# Nanobody swaps against a response regulator domain

Our target is a response regulatory domain-containing protein from Azospirillaceae.

Target sequence: MNILLVEDEALIAMEQQLYLEEAGHSVTGPATHAAAALTMAASRRHDLALVDVHLARDTNGIMVARELTGMGVPCLFVTSHPEEAQASGYGLGCLIKPFSQEELTRSVELALEIAAGRQAALAPASAPPRNLLLFG

Starting nanobody, numbered sequentially along the chain: EVQLVESGGGVVQPGGSLRLSCAASGFSLSYSNIYWYRQAAGIERELIAAIDEEGDQAYVDSVKGRFTISRDNSENTMYLQMNSLRAEDTGLYYCATRDTLSDGKPRVYWGQGTLVTVSS

Co-folded model of the target and the binder:
Amino acid sequence: MNILLVEDEALIAMEQQLYLEEAGHSVTGPATHAAAALTMAASRRHDLALVDVHLARDTNGIMVARELTGMGVPCLFVTSHPEEAQASGYGLGCLIKPFSQEELTRSVELALEIAAGRQAALAPASAPPRNLLLFG
Amino acid sequence: EVQLVESGGGVVQPGGSLRLSCAASGFSLSYSNIYWYRQAAGIERELIAAIDEEGDQAYVDSVKGRFTISRDNSENTMYLQMNSLRAEDTGLYYCATRDTLSDGKPRVYWGQGTLVTVSS
Repeated sequence: MNILLVEDEALIAMEQQLYLEEAGHSVTGPATHAAAALTMAASRRHDLALVDVHLARDTNGIMVARELTGMGVPCLFVTSHPEEAQASGYGLGCLIKPFSQEELTRSVELALEIAAGRQAALAPASAPPRNLLLFG
Repeated sequence: EVQLVESGGGVVQPGGSLRLSCAASGFSLSYSNIYWYRQAAGIERELIAAIDEEGDQAYVDSVKGRFTISRDNSENTMYLQMNSLRAEDTGLYYCATRDTLSDGKPRVYWGQGTLVTVSS
């Protein structure tokens, strides 16, 4: 699966890329701000965007997710405080910091299943990671 | 056969220095992301330093200014220079890298770890 990574802190982005690639995904990015994220999203197809809500320099990850959603890219938020992301009406859900490698990998795979339209098959079948808050 | 082999761990007093090496075989470190992790007893492994494929370095605050990550592409080896060591730096140190092979798929490789003990 192709995952767009929107994250402005270099070590965090490099670690997330490593974990996602170890799980067999391809990663584009990191995009550190809105213009970069939209340019990368337009240049290739992506199955999911992983969007940090708290980006440096006044970049609002919720606004980035709004624009990506309008381009047809499903989004999963990353944040320590899910309330603003949940209220936004954008994104599939929220991966709440802090999380382990397993929690990241499992959450992304579940989000990809939801984005592919497997909503009904997922709802009762298994417990999501404890740090994953699904919207809807 | 792909391998990463760490060396250079040992026992050192606070304020001392160590240089960790991680030799790669079976693939090239050129243009790879390079990582050093450490794991203290009872704690999950944490990323402490990395170099991206463009050569830009990043560090966690607790090691910034004391540790330097580097690579030598001619020796196919990555390094972690650790200066001004503290007791909290004690742990098992792992190297990791990712590479994109000829089939276009990323591959992630881990070393087995080298132990660093900082004690008086």

All the structures and shifts in binding we discuss come from computation, and none from experiment.

## The CDRs facing target L11, M14 and L18

We begin with Y35F/A58V/V108I in the binder, and it ranks worse than the starting design. Originally, binder Y35 lies against target M14 and L18 and hydrogen bonds to the M14 backbone. Binder A58 meets target L11, and binder V108 meets target L18, E21 and E22. The variant has no reliable modelled placement. Phenylalanine lacks the hydroxyl for that hydrogen bond, a plausible cost, but we cannot separate the three swaps.

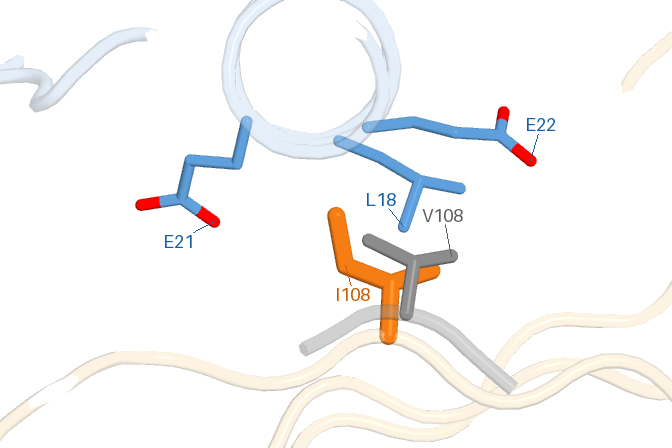
Binder swap V108I beside target L18, E21 and E22, with the old side chain gray, the new one orange and target residues blue. Only one of the repeated predictions is pictured each time, with dashes for its possible hydrogen bonds; the text follows the consensus of the predictions, so the two can differ.

Next comes D52L, whose predicted effect is strongly negative. Binder D52, in CDR2, rests against target M14. You might expect leucine to suit a methionine, yet no convincing complex emerges. Perhaps this position has little room for a bulkier, nonpolar group.

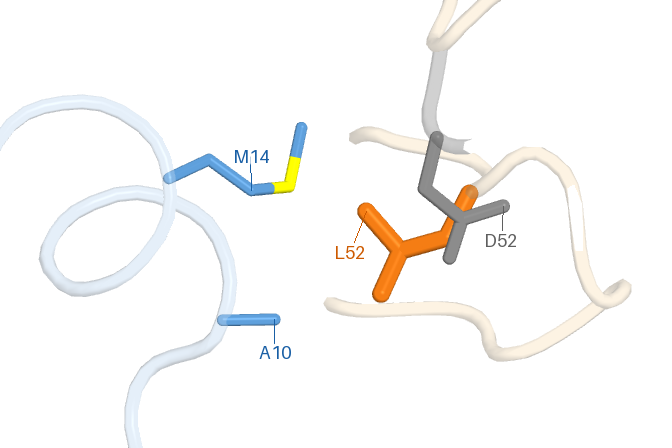
Binder swap D52L near target A10 and M14.

A50R also ranks far worse. The binder's small A50 touches target M14, and with arginine the binding geometry becomes uncertain. A long, charged side chain probably cannot fit where a methyl group meets methionine.

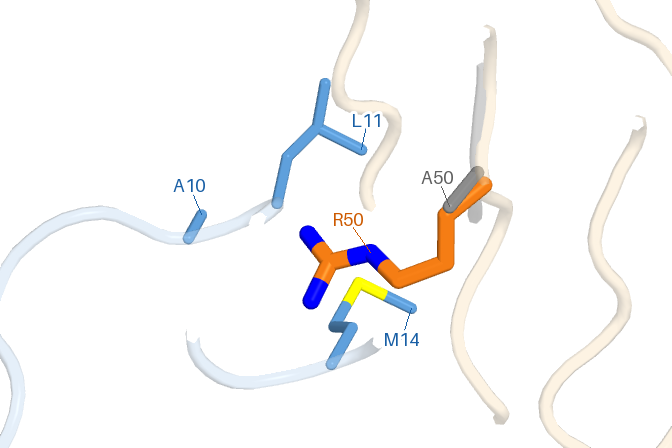
Binder swap A50R, laid onto the earlier design's pose, with target A10, L11 and M14.

## CDR3 at target E21, and the flanks of CDR2

For I51F/R98K, the predicted effect is large and negative. Binder I51 only grazes target M14, while binder R98 lies along target Q17 and E21 and forms a salt bridge with the glutamate. Lysine keeps the charge with less reach, and phenylalanine might disturb CDR2. Without a dependable structure we cannot tell which matters, and the starting design remains our best so far, the incumbent.

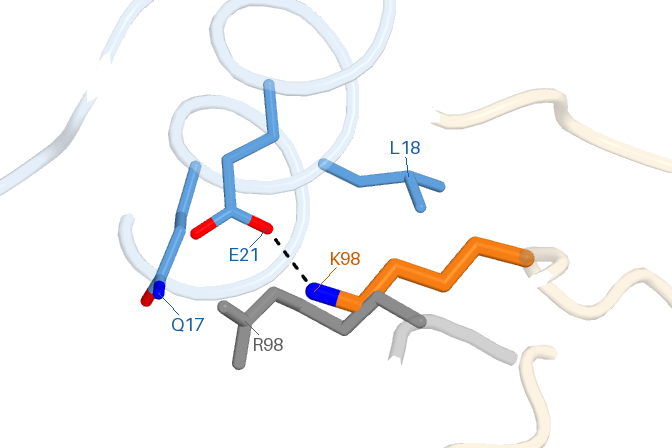
Binder swap R98K among target Q17, L18 and E21.

Now take R98L/V108I, which ranks better and becomes the incumbent. Binder L98 gives up the salt bridge, keeps contact with target Q17 and E21, and reaches target L18. Binder I108 has the same partners as the valine. Leucine may suit the nonpolar parts of this helix, including the carbon stems of its polar side chains.

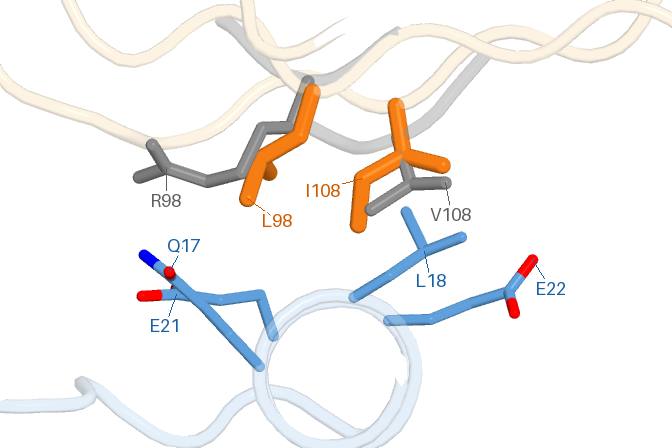
Binder swaps R98L and V108I against target Q17, L18, E21 and E22.

Adding Q57P has a positive predicted effect, so we carry it forward. Neither glutamine nor proline at this CDR2 position makes a lasting target contact, so contacts do not explain the gain. Proline might steady the backbone next to binder A58.

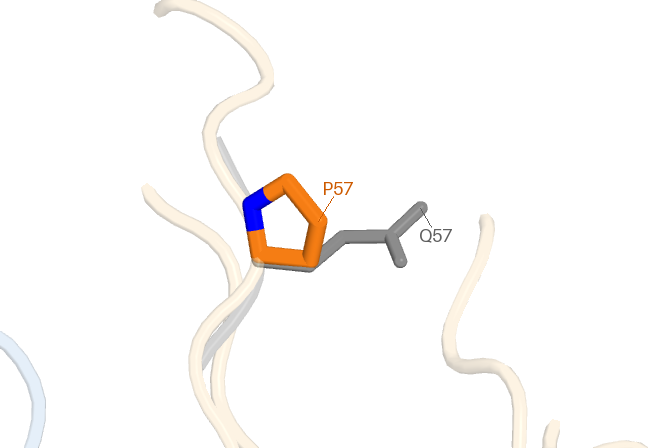
Binder swap Q57P, with no target residue close enough to draw.

S28L/P106L ranks far worse than that incumbent. Binder S28, in CDR1, has no regular partner on the target, whereas binder P106, in CDR3, touches target E21. The variant cannot be placed with confidence. Leucine in place of proline could reshape CDR3, though this pair alone cannot show which swap is responsible.

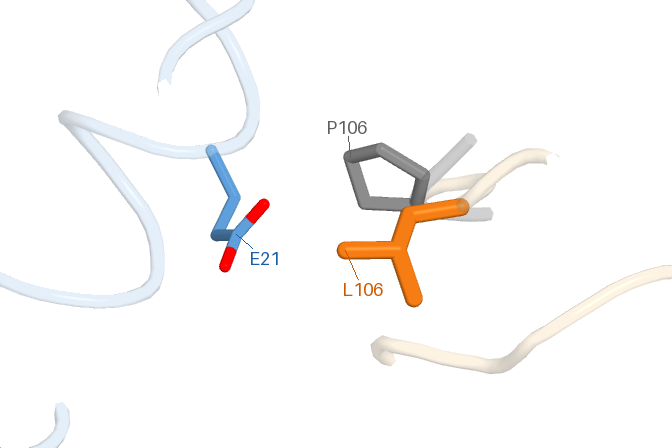
Binder swap P106L beside target E21.

## CDR2 at target M14, and CDR3 at target L18

With I51V/D52V/A58D, the predicted effect is sharply negative. In the incumbent, binder I51 brushes target M14, binder D52 rests on it, and binder A58 meets target L11. We get no trustworthy view of the new contacts. A charge against that leucine could be costly, as could a branched valine at binder position 52.

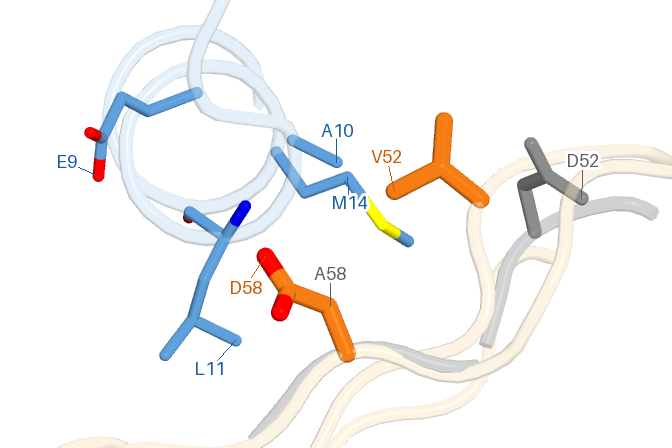
Binder swaps A58D and D52V, laid onto the earlier design's pose, with target E9, A10, L11 and M14.

D52S by itself ranks about the same, and the incumbent stays. Serine touches target M14 as aspartate does, which suggests that this contact needs no negative charge.

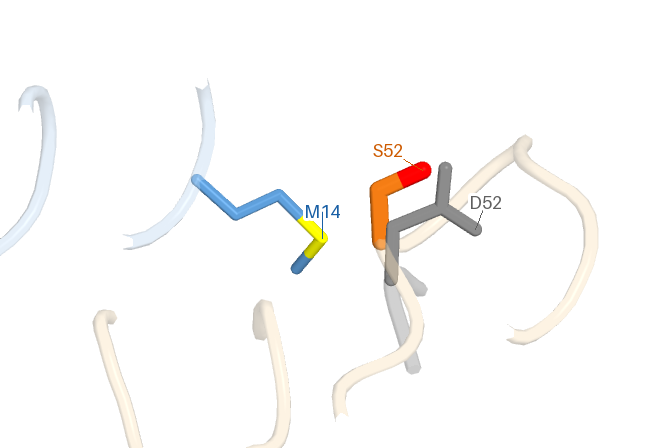
Binder swap D52S next to target M14.

Then comes I108V, a return to the original residue, and it ranks better. Both side chains contact target L18, E21 and E22, so the partners do not explain the difference; the smaller valine may simply fit more comfortably. We keep it. This also points to R98L as the likely source of the earlier gain from R98L/V108I.

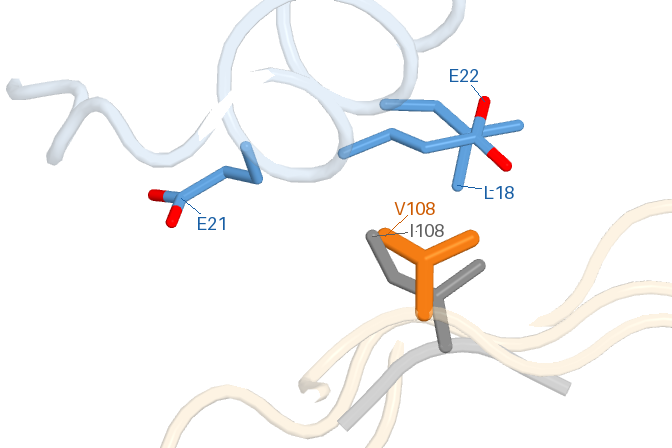
Binder swap I108V with target L18, E21 and E22.

## CDR1 and the other loops, from target L11 to E22

The predicted effect of N33R is negative. Binder N33, in CDR1, sits against target M14, and arginine preserves that contact. We can only infer that added length and charge are a poorer match for the methionine's surroundings.

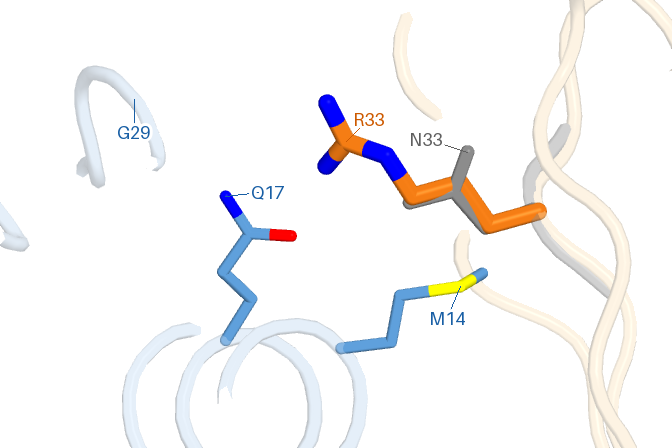
Binder swap N33R near target M14, Q17 and G29.

N33F/A58W/A96V ranks far worse. Beforehand, binder N33 meets target M14, binder A58 meets target L11, and binder A96, in CDR3, has no stable target contact. Afterward, the arrangement of the complex is uncertain. Every swap adds bulk, so crowding is a reasonable guess, though we cannot pin it on one position.

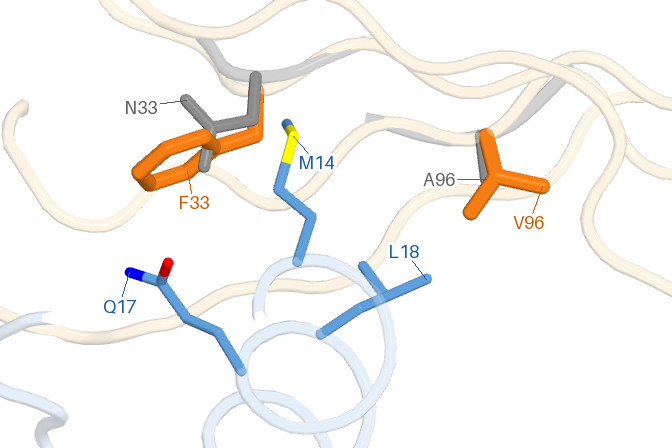
Binder swaps N33F and A96V, laid onto the earlier design's pose, with target M14, Q17 and L18.

Y31L/D52S/P106K has a positive predicted effect, and all three swaps enter the incumbent. Binder position 31 has no steady target contact before or after, and binder S52 maintains the contact with target M14. By this stage binder P106 no longer reliably touches the target, whereas lysine there reaches target E21. A positive charge near glutamate makes sense, but no salt bridge is modelled, and nothing isolates the lysine's contribution.

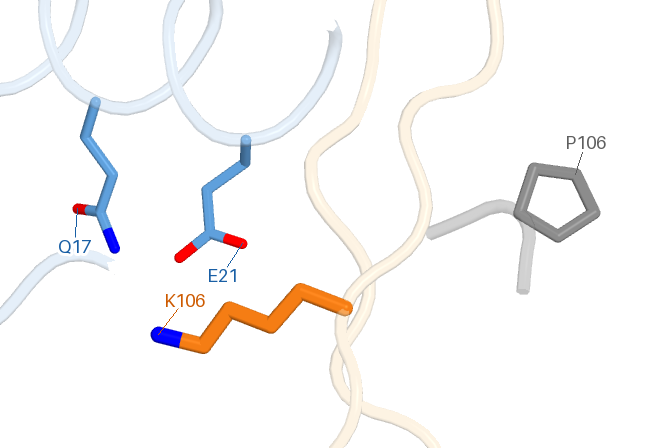
Binder swap P106K near target Q17 and E21, with the old binder laid onto the new pose.

Now consider Y35R, which ranks far worse. The binder's tyrosine lies across target M14 and L18 and hydrogen bonds to the M14 backbone; with arginine, no credible placement is found. Arginine can donate hydrogen bonds too, but probably cannot replace a neutral aromatic ring on this nonpolar patch.

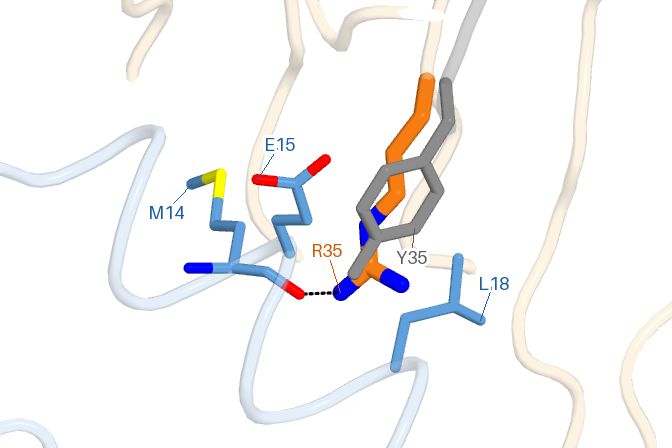
Binder swap Y35R among target M14, E15 and L18.

On its own, S28L has an essentially neutral predicted effect and is left behind. Neither residue holds a contact with the target. That makes P106L the likelier problem in S28L/P106L, although the incumbent has changed in between.

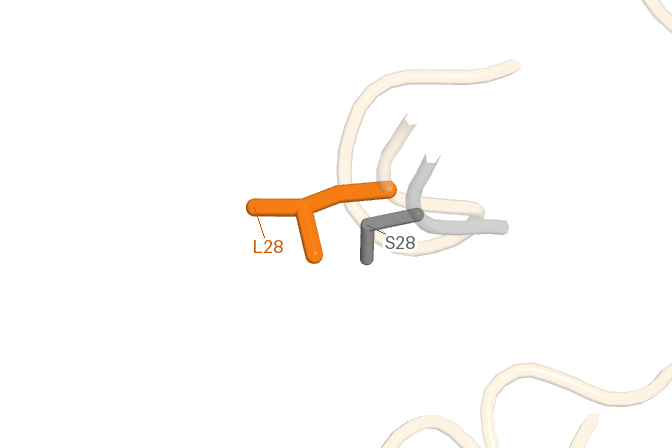
Binder swap S28L, with no target residue near enough to show.

S52Y/Y59L/V108D ranks far worse than the incumbent. There, binder S52 touches target M14, binder Y59 skims target L11, and binder V108 sits against target L18 and E22. The variant's own contacts are too uncertain to read. Tyrosine may crowd the methionine, while aspartate would put a negative charge beside a leucine and a glutamate. Either could contribute, as could Y59L.

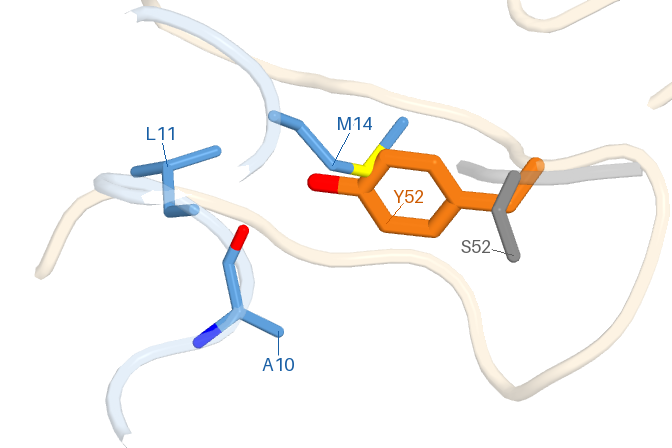
Binder swap S52Y, laid onto the earlier design's pose, with target A10, L11 and M14.

For N33S/L98R/K106Y, the predicted effect is strongly negative. Binder S33 retains only a glancing contact with target M14. Binder R98 keeps leucine's contacts with target Q17 and E21, adds target L18 and restores the salt bridge. Binder Y106 still touches target E21, without lysine's charge. We cannot divide the loss among the swaps, but regaining a salt bridge clearly does not guarantee a better rank.

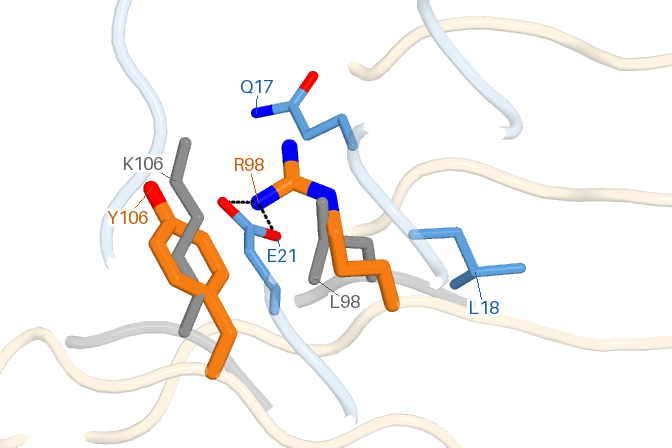
Binder swaps L98R and K106Y with target Q17, L18 and E21.

## The whole interface

The best design overall carries Y31L/D52S/Q57P/R98L/P106K. It ranks far better than the start, and its interface is predicted with moderate confidence.

Final nanobody: EVQLVESGGGVVQPGGSLRLSCAASGFSLSLSNIYWYRQAAGIERELIAAISEEGDPAYVDSVKGRFTISRDNSENTMYLQMNSLRAEDTGLYYCATLDTLSDGKKRVYWGQGTLVTVSS

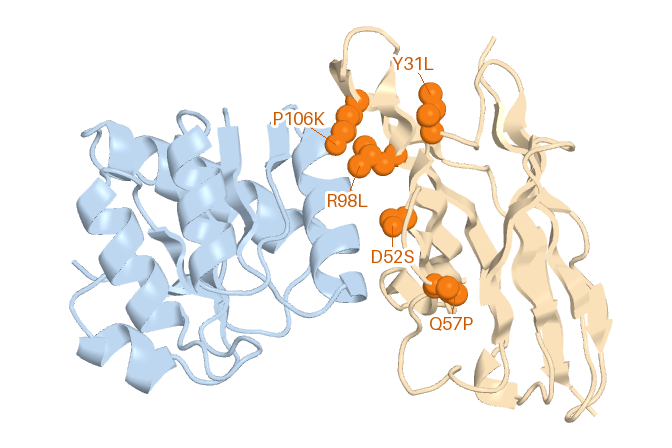
The final complex, with the target pale blue, the binder pale orange and side chains that differ from the start as orange spheres.

So what does this target want? The predictions favor close coverage of its helical, nonpolar L11, M14 and L18. Binder Y35 appears central, offering both an aromatic ring and a hydrogen bond to the target backbone. Around target M14, they favor compact binder residues: asparagine at 33, alanine at 50, and serine or aspartate at 52. Binder L47, A58 and V60 cover target L11.

In the framework, binder Y37 and W110 both lie against target L18. The tyrosine hydrogen bonds to target E15 and Y19, and the tryptophan to target E22, though no swap tests either residue.

In CDR3, the predictions favor leucine at binder position 98 against target Q17 and E21, and valine over isoleucine at 108 against target L18 and E22. Binder K106 suits target E21, with support only from a combined variant. Away from the contacts, binder P57 is favored too.

They argue against replacing binder Y35, placing large side chains at binder positions 33, 50 or 52 and, more tentatively, adding bulk or negative charge at binder positions 58 or 108.